This lecture is about the flagellar assembly factor FliW, from Bacteria, and a small helical protein meant to bind it.

Target sequence: MRKRELKVAQDSAAPKSGQNEGREKEVLIETSRFGEIEVDENRIIHFPEGILGFPQEKKFVILEHKPGSPFCWLQSVNSPELAFVMMNPLMVKKDYLEAFPASEKRLLEGDEGKHMALFAFVTIPRGQARKMSINLLGPILININKKTGRQLVLANSCFSTRQPVFPDSE

Starting design, the first working design: MKKLSKETMEKILDSLLDEFEKYKNGEITYEEFFEEVKKVYKEMRDKVDDEFIADLLDRLYEAAKKGNFKKFEMFLQFLILILSN

Folding the sequences together gives this model.
Amino acid sequence: MRKRELKVAQDSAAPKSGQNEGREKEVLIETSRFGEIEVDENRIIHFPEGILGFPQEKKFVILEHKPGSPFCWLQSVNSPELAFVMMNPLMVKKDYLEAFPASEKRLLEGDEGKHMALFAFVTIPRGQARKMSINLLGPILININKKTGRQLVLANSCFSTRQPVFPDSE
Amino acid sequence: MKKLSKETMEKILDSLLDEFEKYKNGEITYEEFFEEVKKVYKEMRDKVDDEFIADLLDRLYEAAKKGNFKKFEMFLQFLILILSN
Repeated sequence: MRKRELKVAQDSAAPKSGQNEGREKEVLIETSRFGEIEVDENRIIHFPEGILGFPQEKKFVILEHKPGSPFCWLQSVNSPELAFVMMNPLMVKKDYLEAFPASEKRLLEGDEGKHMALFAFVTIPRGQARKMSINLLGPILININKKTGRQLVLANSCFSTRQPVFPDSE
Repeated sequence: MKKLSKETMEKILDSLLDEFEKYKNGEITYEEFFEEVKKVYKEMRDKVDDEFIADLLDRLYEAAKKGNFKKFEMFLQFLILILSN
């Protein structure tokens, strides 16, 4: 029998006291990779514009890969087979934020910026892990307080959609 | 020439991740943790077909030896992700 022990970020599920306490609902989400999982409704992240190539996908949940992993899954609520591996892009390019175009850089500044989490999608080609790449051109920006997300397109930048995570050293 | 399967490598590294959590929680000492790292490295290093995975294992070992646990965890998690896909 296959064990389906998925570590969702449930340790942080204790809400701040407020109007939602006692009315929280658990939602069952079907996933092809992790089976059926139960998630607090307050952890659903809304993408009003979807993800590039998937404009109809409006609801996601973030699932931890392993405790302490720099990777997580952006799992579609409505499409069990759709999930994106993502990671903190600063692990690949430390000066990433400094190179943002001014208009997008403002999204990460000020009072609103304090509640933003930044991710980028990772692609791991089957059988070619050395060619693992990260999409630095189209990062994912999530407002933790509002539970909303969007995929940016840094069109006025030199960032690549396929930046190598492990660049060749020659 | 006995080479480890990806499934076997993943299981070994998952167990090492568990040992690292014990170290971070204060359940074992650095010396006890590093002895486990050495055992895993010795068990795996010469049984890996993939040169890239072998390079990541070398980096994992050196990070633990130098006490750079941020890098250690990074390389360990990369390896686990690669082997699970």

Every structure and every outcome described here is computed by a model; none has been measured in the laboratory.

## L81Y

Leu81 sits in the binder's helix 4, near the end of the chain. For the starting design, the model gives no placement on the target that it is sure of, so we can't say what this leucine touches. Now put a tyrosine there. Is L81Y predicted to bring about stronger binding than the working design has?

No, the predicted binding weakens, and Leu81 stays. The candidate has no reliable placement either, so there are no new contacts to read. Tyrosine is larger than leucine and carries a polar hydroxyl, and perhaps one of those differences suits the position poorly.

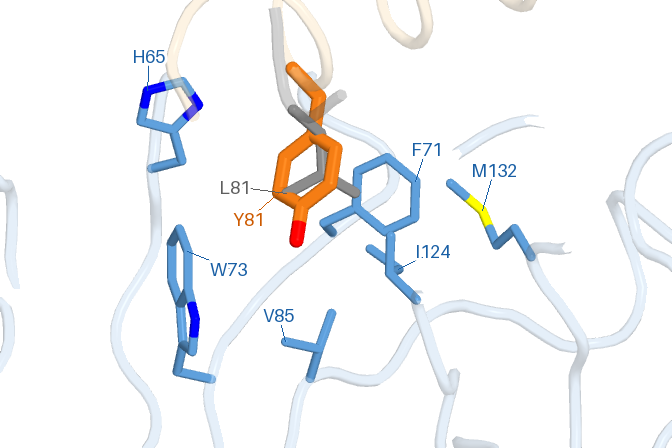
L81Y in close-up, with the old side chain in gray, the new one in orange and the target's His65, Phe71, Trp73, Val85, Ile124 and Met132 in blue. Dashes in these pictures mark polar contacts in a single prediction; only those that persist from model to model count as bonds in the text.

## I82W

One step along helix 4 is Ile82, whose contacts are just as uncertain in the working design. Tryptophan is far bulkier than isoleucine. Does the I82W variant bind the target less well than the working design, by the model's reckoning?

Yes, less well, so isoleucine is kept. Trp82 isn't placed with any certainty, and with no dependable contacts before or after, the structures don't explain the result.

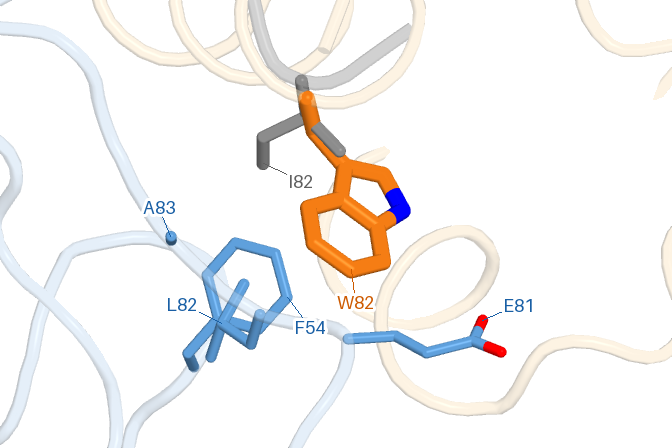
I82W, with the old binder laid onto the new pose, beside the target's Phe54, Glu81, Leu82 and Ala83.

## Q77G

Gln77 is also in helix 4, again with no contact we can trust. Glycine takes away the whole side chain, and it is usually a poor helix former. What is Q77G expected to do to the strength of the complex?

It strengthens it, according to the prediction, and Gly77 is carried forward. The model now settles on a placement, in which Gly77 lies lightly against the target's Pro70 and Phe71. A likely reason is size: with no side chain at 77, the helix may be able to come closer to this loop.

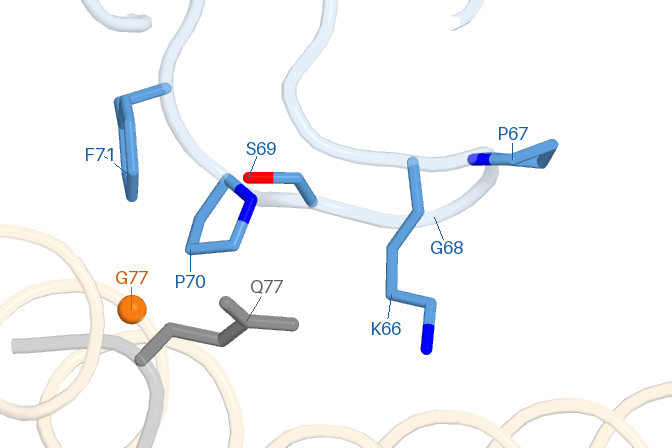
Q77G in close-up, with the target's Lys66, Pro67, Gly68, Ser69, Pro70 and Phe71.

## E10F

Now we can ask about real contacts. Glu10, in helix 1, only grazes the target's His65. Phenylalanine swaps its negative charge for a broad aromatic ring. Does E10F weaken the predicted binding?

No, binding looks unaffected in the model, and the working design keeps Glu10. Yet the contacts do change. Phe10 rests more fully against His65, and the binder's Asp14 gains a salt bridge with the target's Lys66. Both look useful on paper, and the contacts don't tell us why they bring no predicted gain.

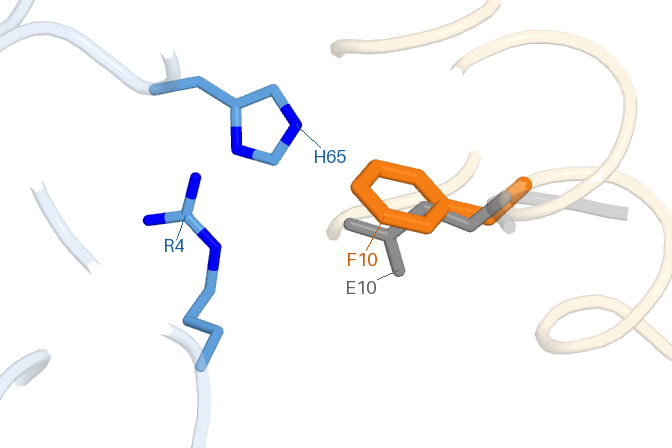
E10F in close-up, with the target's Arg4 and His65.

## E21Q/F52Y/L56W

This candidate carries three mutations. Glu21, in helix 1, lies against the target's Gly68. Phe52, in helix 3, covers Ala129, Arg130 and Phe166, and Leu56, one turn further on, also meets Phe166. Is the combination E21Q/F52Y/L56W predicted to give stronger binding than the working design?

No, binding is predicted to weaken, and all three original residues stay. The model loses its firm placement, so none of the new side chains has a contact we can rely on. Perhaps the added hydroxyl of tyrosine or the added bulk of tryptophan disturbs the greasy contact with Phe166, but the three mutations came together and none can be singled out.

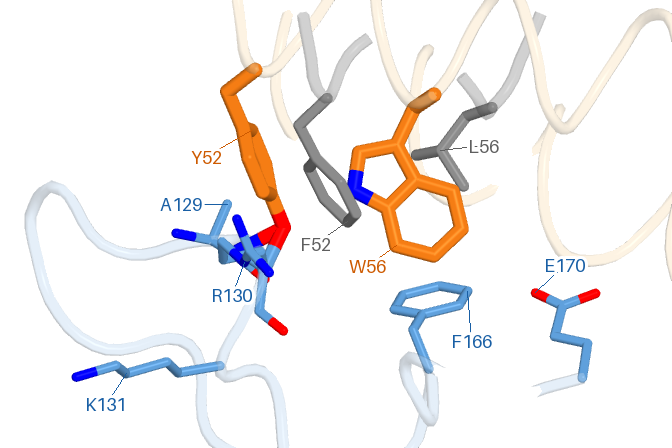
F52Y and L56W in close-up, with the target's Ala129, Arg130, Lys131, Phe166 and Glu170.

## I80Q

Ile80, in helix 4, nestles against the target's His65 and Phe71. Glutamine is polar where isoleucine is greasy. Does the I80Q variant bind less well than the working design, as modelled?

No, it is predicted to bind better, and Gln80 is carried forward. The binder shifts on the target, and Gln80 now lies along Lys66. Asp14 gives up its hydrogen bonds to His65 and Lys66 for a salt bridge with Lys66, while Asp18 loses its own salt bridge with that lysine. Phe78 now meets Phe71, and Leu81 meets His65. A polar side chain plausibly suits the surroundings of a charged lysine better than a greasy one, though the shift makes it hard to isolate that effect.

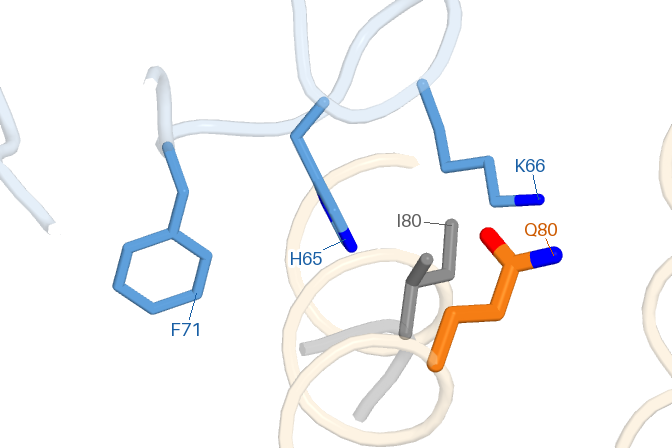
I80Q in close-up, with the target's His65, Lys66 and Phe71.

## E73N

Glu73, at the start of this stretch of helix 4, sits against the target's Gly68. Asparagine is shorter and has no charge, but it is still polar. What does E73N do to the computed strength of the complex?

It strengthens it, in the model's view, and Asn73 joins the working design. Asn73 touches the same glycine as before, so the contacts themselves don't account for the gain. Losing a negative charge or a little length may help.

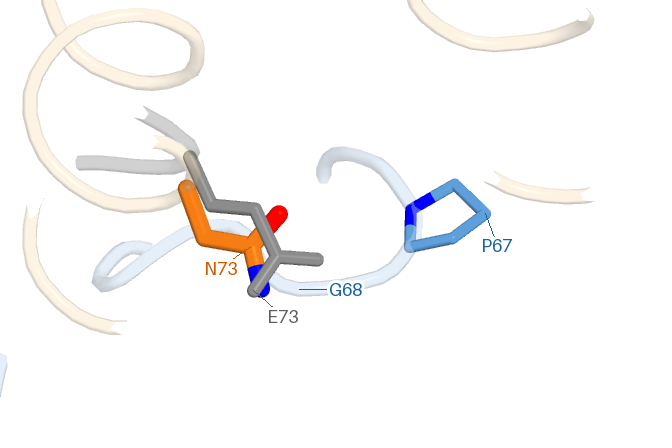
E73N in close-up, with the target's Pro67 and Gly68.

## D18E/E21D/Q80M

Here are three mutations again. Asp18 has no steady contact with the target, Glu21 brushes Pro67, and Gln80 lies along Lys66. The first two swaps keep the negative charge and change only the length, while the third trades a polar side chain for a greasy one. Does D18E/E21D/Q80M weaken the predicted binding?

Yes, it does, and by a wide margin, so the working design is unchanged. Met80 still lies along Lys66, Glu18 remains without a steady contact, Asp21 loses the touch on Pro67, and Asn73 loses Gly68. Methionine can't offer the polar groups that glutamine can, which may matter beside a lysine, but the trio doesn't reveal which mutation does the damage.

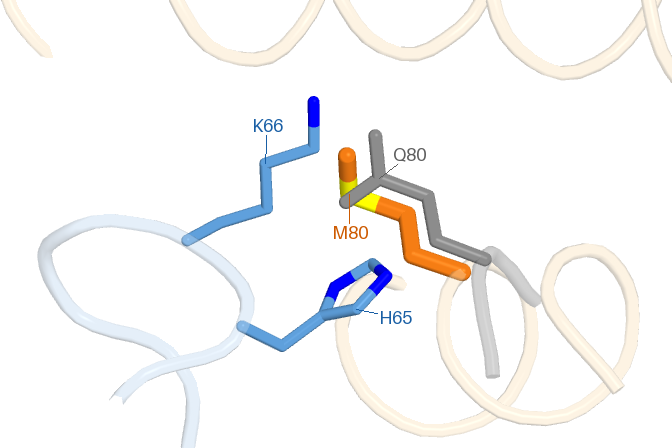
Q80M in close-up, with the target's His65 and Lys66.

## F52W

Back to Phe52 in helix 3, against Ala129, Arg130 and Phe166, this time with a single mutation. Tryptophan is aromatic too, only larger. Is F52W predicted to bind more strongly than the working design?

No, the predicted binding is far weaker, and Phe52 stays for now. What's striking is that Trp52 touches the same three target residues. A list of contacts doesn't say how comfortably a side chain fits, and the extra bulk may be what this spot can't accommodate.

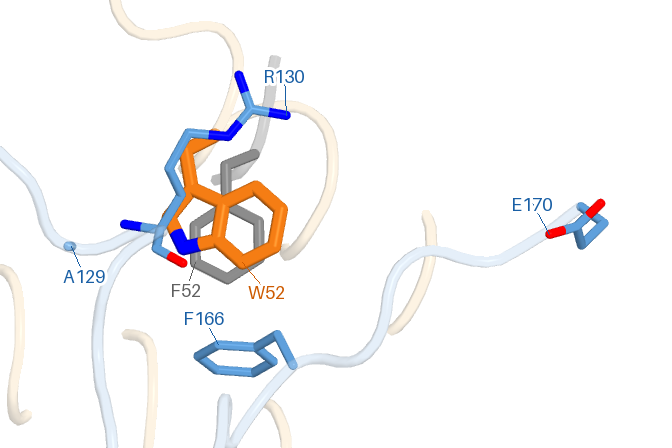
F52W in close-up, with the target's Ala129, Arg130, Phe166 and Glu170.

## F52Q/M74F/F78L

Now the same phenylalanine becomes a glutamine, alongside two mutations in helix 4. Met74 touches the target's Met91, and Phe78 meets Pro70, Phe71 and Phe166. Does the F52Q/M74F/F78L variant bind less well than the working design, by prediction?

No, it is predicted to bind better, and all three mutations are carried forward. The binder shifts again. Gln52 rests on Gly127 and Ala129, and its side chain hydrogen-bonds to the backbone of Gln128 and Ala129. Phe74 reaches Phe71, Met87, Met132 and Pro167, while Leu78 touches Phe71, Met132 and Phe166. Asn73 now hydrogen-bonds to the backbone of Gly68, and Arg59 lies on Phe166, though close to the like-charged Arg130. Leu81 loses His65, and Ile82 loses Ala129. A plausible reading is that an aromatic ring at 74 suits its greasy neighbors, but the credit belongs to the three together.

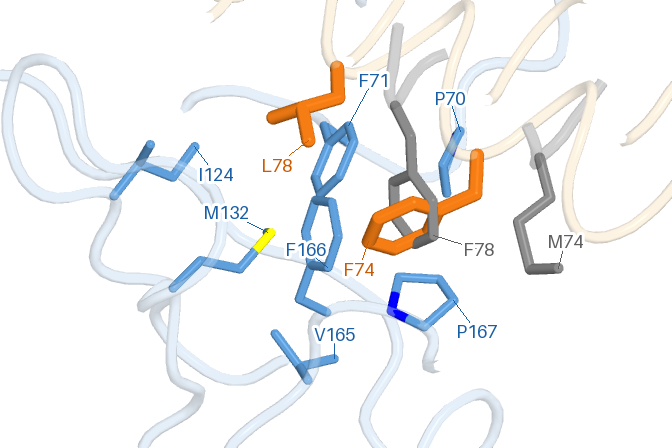
F78L and M74F in close-up, with the target's Pro70, Phe71, Ile124, Met132, Val165, Phe166 and Pro167.

## Q80N

Gln80 still lies along Lys66. Asparagine carries the same amide group on a shorter stem. What does Q80N do to the predicted strength of the complex?

Nothing notable, so the working design keeps glutamine. Asn80 also lies along Lys66, though the binder's Ser84 no longer rests against His65. The shared polar, uncharged amide probably explains why the two look interchangeable here.

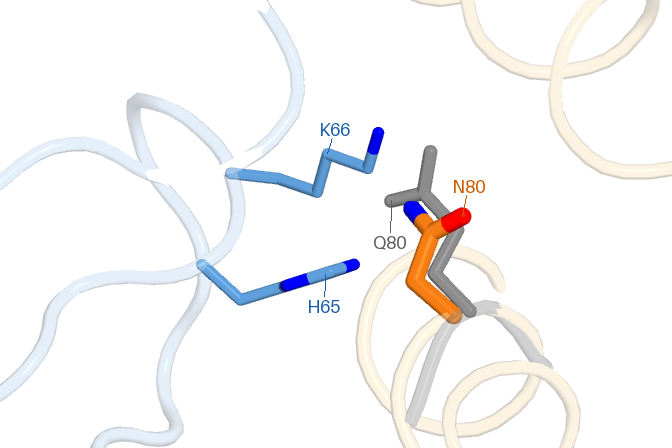
Q80N in close-up, with the target's His65 and Lys66.

## F75I

Phe75, in helix 4, covers the target's Phe166 and Pro167. Isoleucine is still greasy, but smaller and without a ring. Does F75I weaken the predicted binding?

Yes, it does, and Phe75 stays. Ile75 keeps Phe166 but loses Pro167. Elsewhere Phe74 picks up Pro70, and the backbone of Gln80 hydrogen-bonds to His65, which evidently doesn't make up for the change in the model. The smaller side chain probably covers too little of this greasy patch.

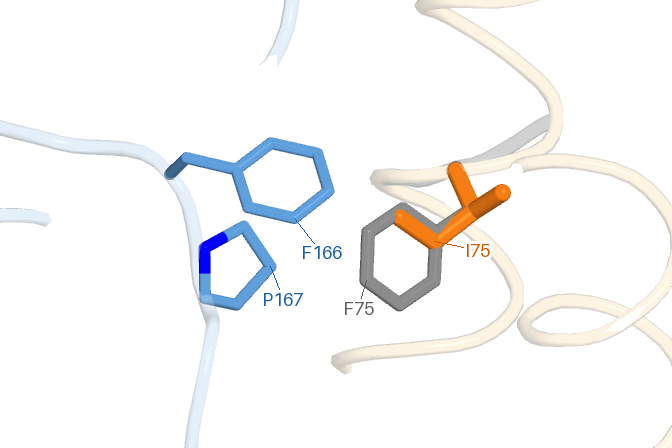
F75I in close-up, with the target's Phe166 and Pro167.

## L17N

Leu17, in helix 1, makes only slight contact with Lys66 and Pro67. Asparagine gives up the greasy side chain for a polar one. Is L17N predicted to bring about stronger binding than the working design has?

No; the predicted binding matches that of the working design, which keeps leucine. The side chain of Asn17 hydrogen-bonds to the backbone of Pro67. The backbones of Gln80 and Leu81 also form hydrogen bonds to His65, and Leu81 rests on that histidine as Ser84 leaves it. A polar contact may simply be replacing a weak greasy one at little net gain.

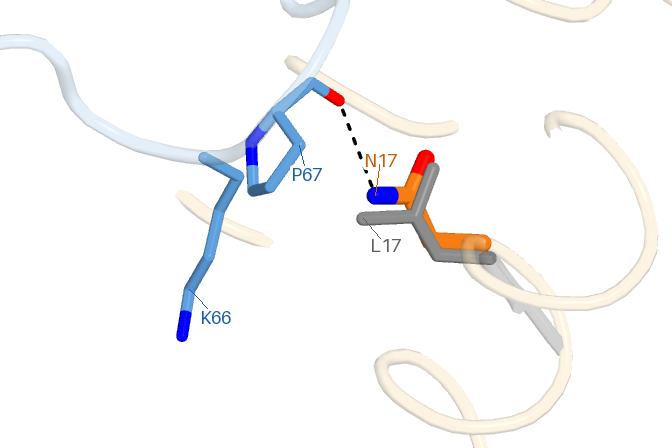
L17N in close-up, with the target's Lys66 and Pro67.

## L78F/Q80D/L81Q

Three neighbors in helix 4 change at once. Leu78 touches Phe71, Met132 and Phe166; Gln80 lies along Lys66; Leu81 is set among Phe71, Trp73 and Val85. Does the L78F/Q80D/L81Q variant bind less well than the working design, according to the model?

Yes, far less well, and none of the three is adopted. The confident placement disappears, so the new side chains have no contacts to interpret. Gln81 would put a polar group where leucine had greasy neighbors, a reasonable suspect, but the mutations can't be separated.

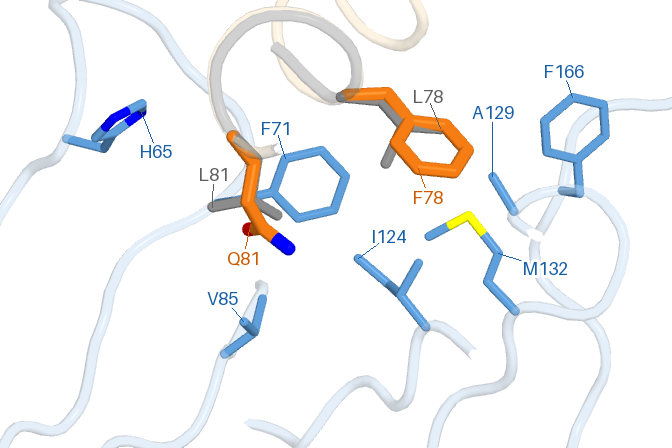
L81Q and L78F, with the variant laid onto the earlier design's pose, beside the target's His65, Phe71, Val85, Ile124, Ala129, Met132 and Phe166.

## F75Y

We return to Phe75, against Phe166 and Pro167. Tyrosine keeps the ring and adds a hydroxyl. What does F75Y do to the expected strength of the complex?

Nothing notable, and phenylalanine remains. Tyr75 touches the same two residues. Keeping the aromatic ring seems to be enough, with the hydroxyl neither helping nor hurting in the prediction.

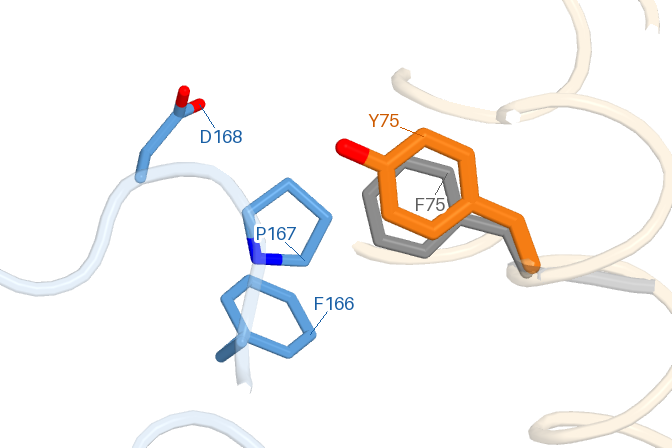
F75Y in close-up, with the target's Phe166, Pro167 and Asp168.

## R59K

Arg59, in helix 3, lies on Phe166 while sitting close to the target's Arg130, a neighbor of like charge. Lysine is also positive. Does R59K weaken the predicted binding?

No, binding looks unaffected in the model, and arginine stays. Lys59 has the same contact with Phe166 and the same awkward closeness to Arg130. With the charge unchanged, a similar result is no surprise.

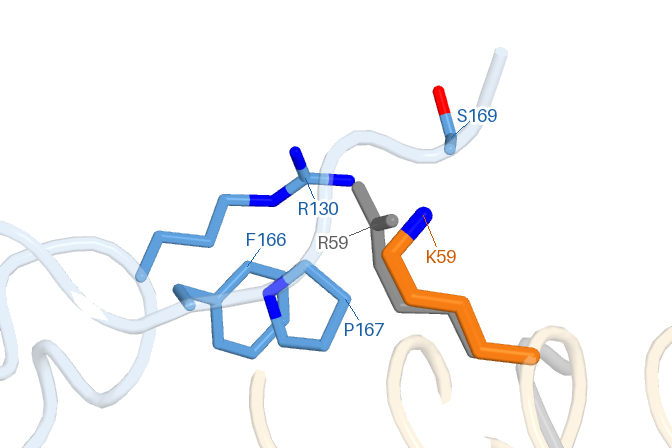
R59K in close-up, with the target's Arg130, Phe166, Pro167 and Ser169.

## What does this target want from a binder?

The best design is the one that took up F52Q/M74F/F78L, on top of Q77G, I80Q and E73N. It is predicted to bind far better than the starting design, and its placement is confident.

Final sequence: MKKLSKETMEKILDSLLDEFEKYKNGEITYEEFFEEVKKVYKEMRDKVDDEQIADLLDRLYEAAKKGNFKKFNFFLGLLQLILSN

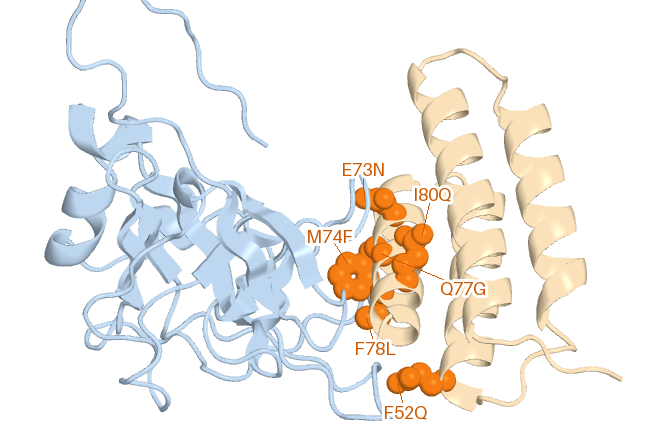
The whole final complex, with the target in pale blue, the binder in pale orange and the side chains that differ from the start as orange spheres.

Most of the predicted interface runs along helix 4. The target offers a greasy surface around Phe71, Met87, Met132, Phe166 and Pro167, and the predictions favor greasy side chains against it: phenylalanine at 74 and leucine at 78, though those two arrived together with F52Q. At 75 the evidence is cleaner. An aromatic ring is favored, with phenylalanine and tyrosine about equal and isoleucine worse. Leucine is the safest choice at 81, since tyrosine did worse in the starting design and glutamine appeared only in a failed trio.

Around the loop from His65 to Gly68, the predictions favor polar side chains. Glutamine or asparagine serves at 80, beside Lys66, and glutamine did better than isoleucine. Methionine and aspartate there belonged to much poorer combinations, so their own effect is unproven. Asparagine is preferred to glutamate at 73, near Gly68, and glycine to glutamine at 77. Asp14 supplies a negative charge for Lys66, though no candidate tests it directly.

In helix 3, tryptophan at 52 is the clearest thing to avoid. Glutamine there can hydrogen-bond to the target's backbone, but its benefit was seen only in company. Asp55 forms a salt bridge with Arg130, also untested, while position 59 accepts arginine or lysine equally.

The broad lesson is to match greasy with greasy and polar with polar, and to be wary of bulk: a larger side chain can keep every contact and still be predicted to bind far worse.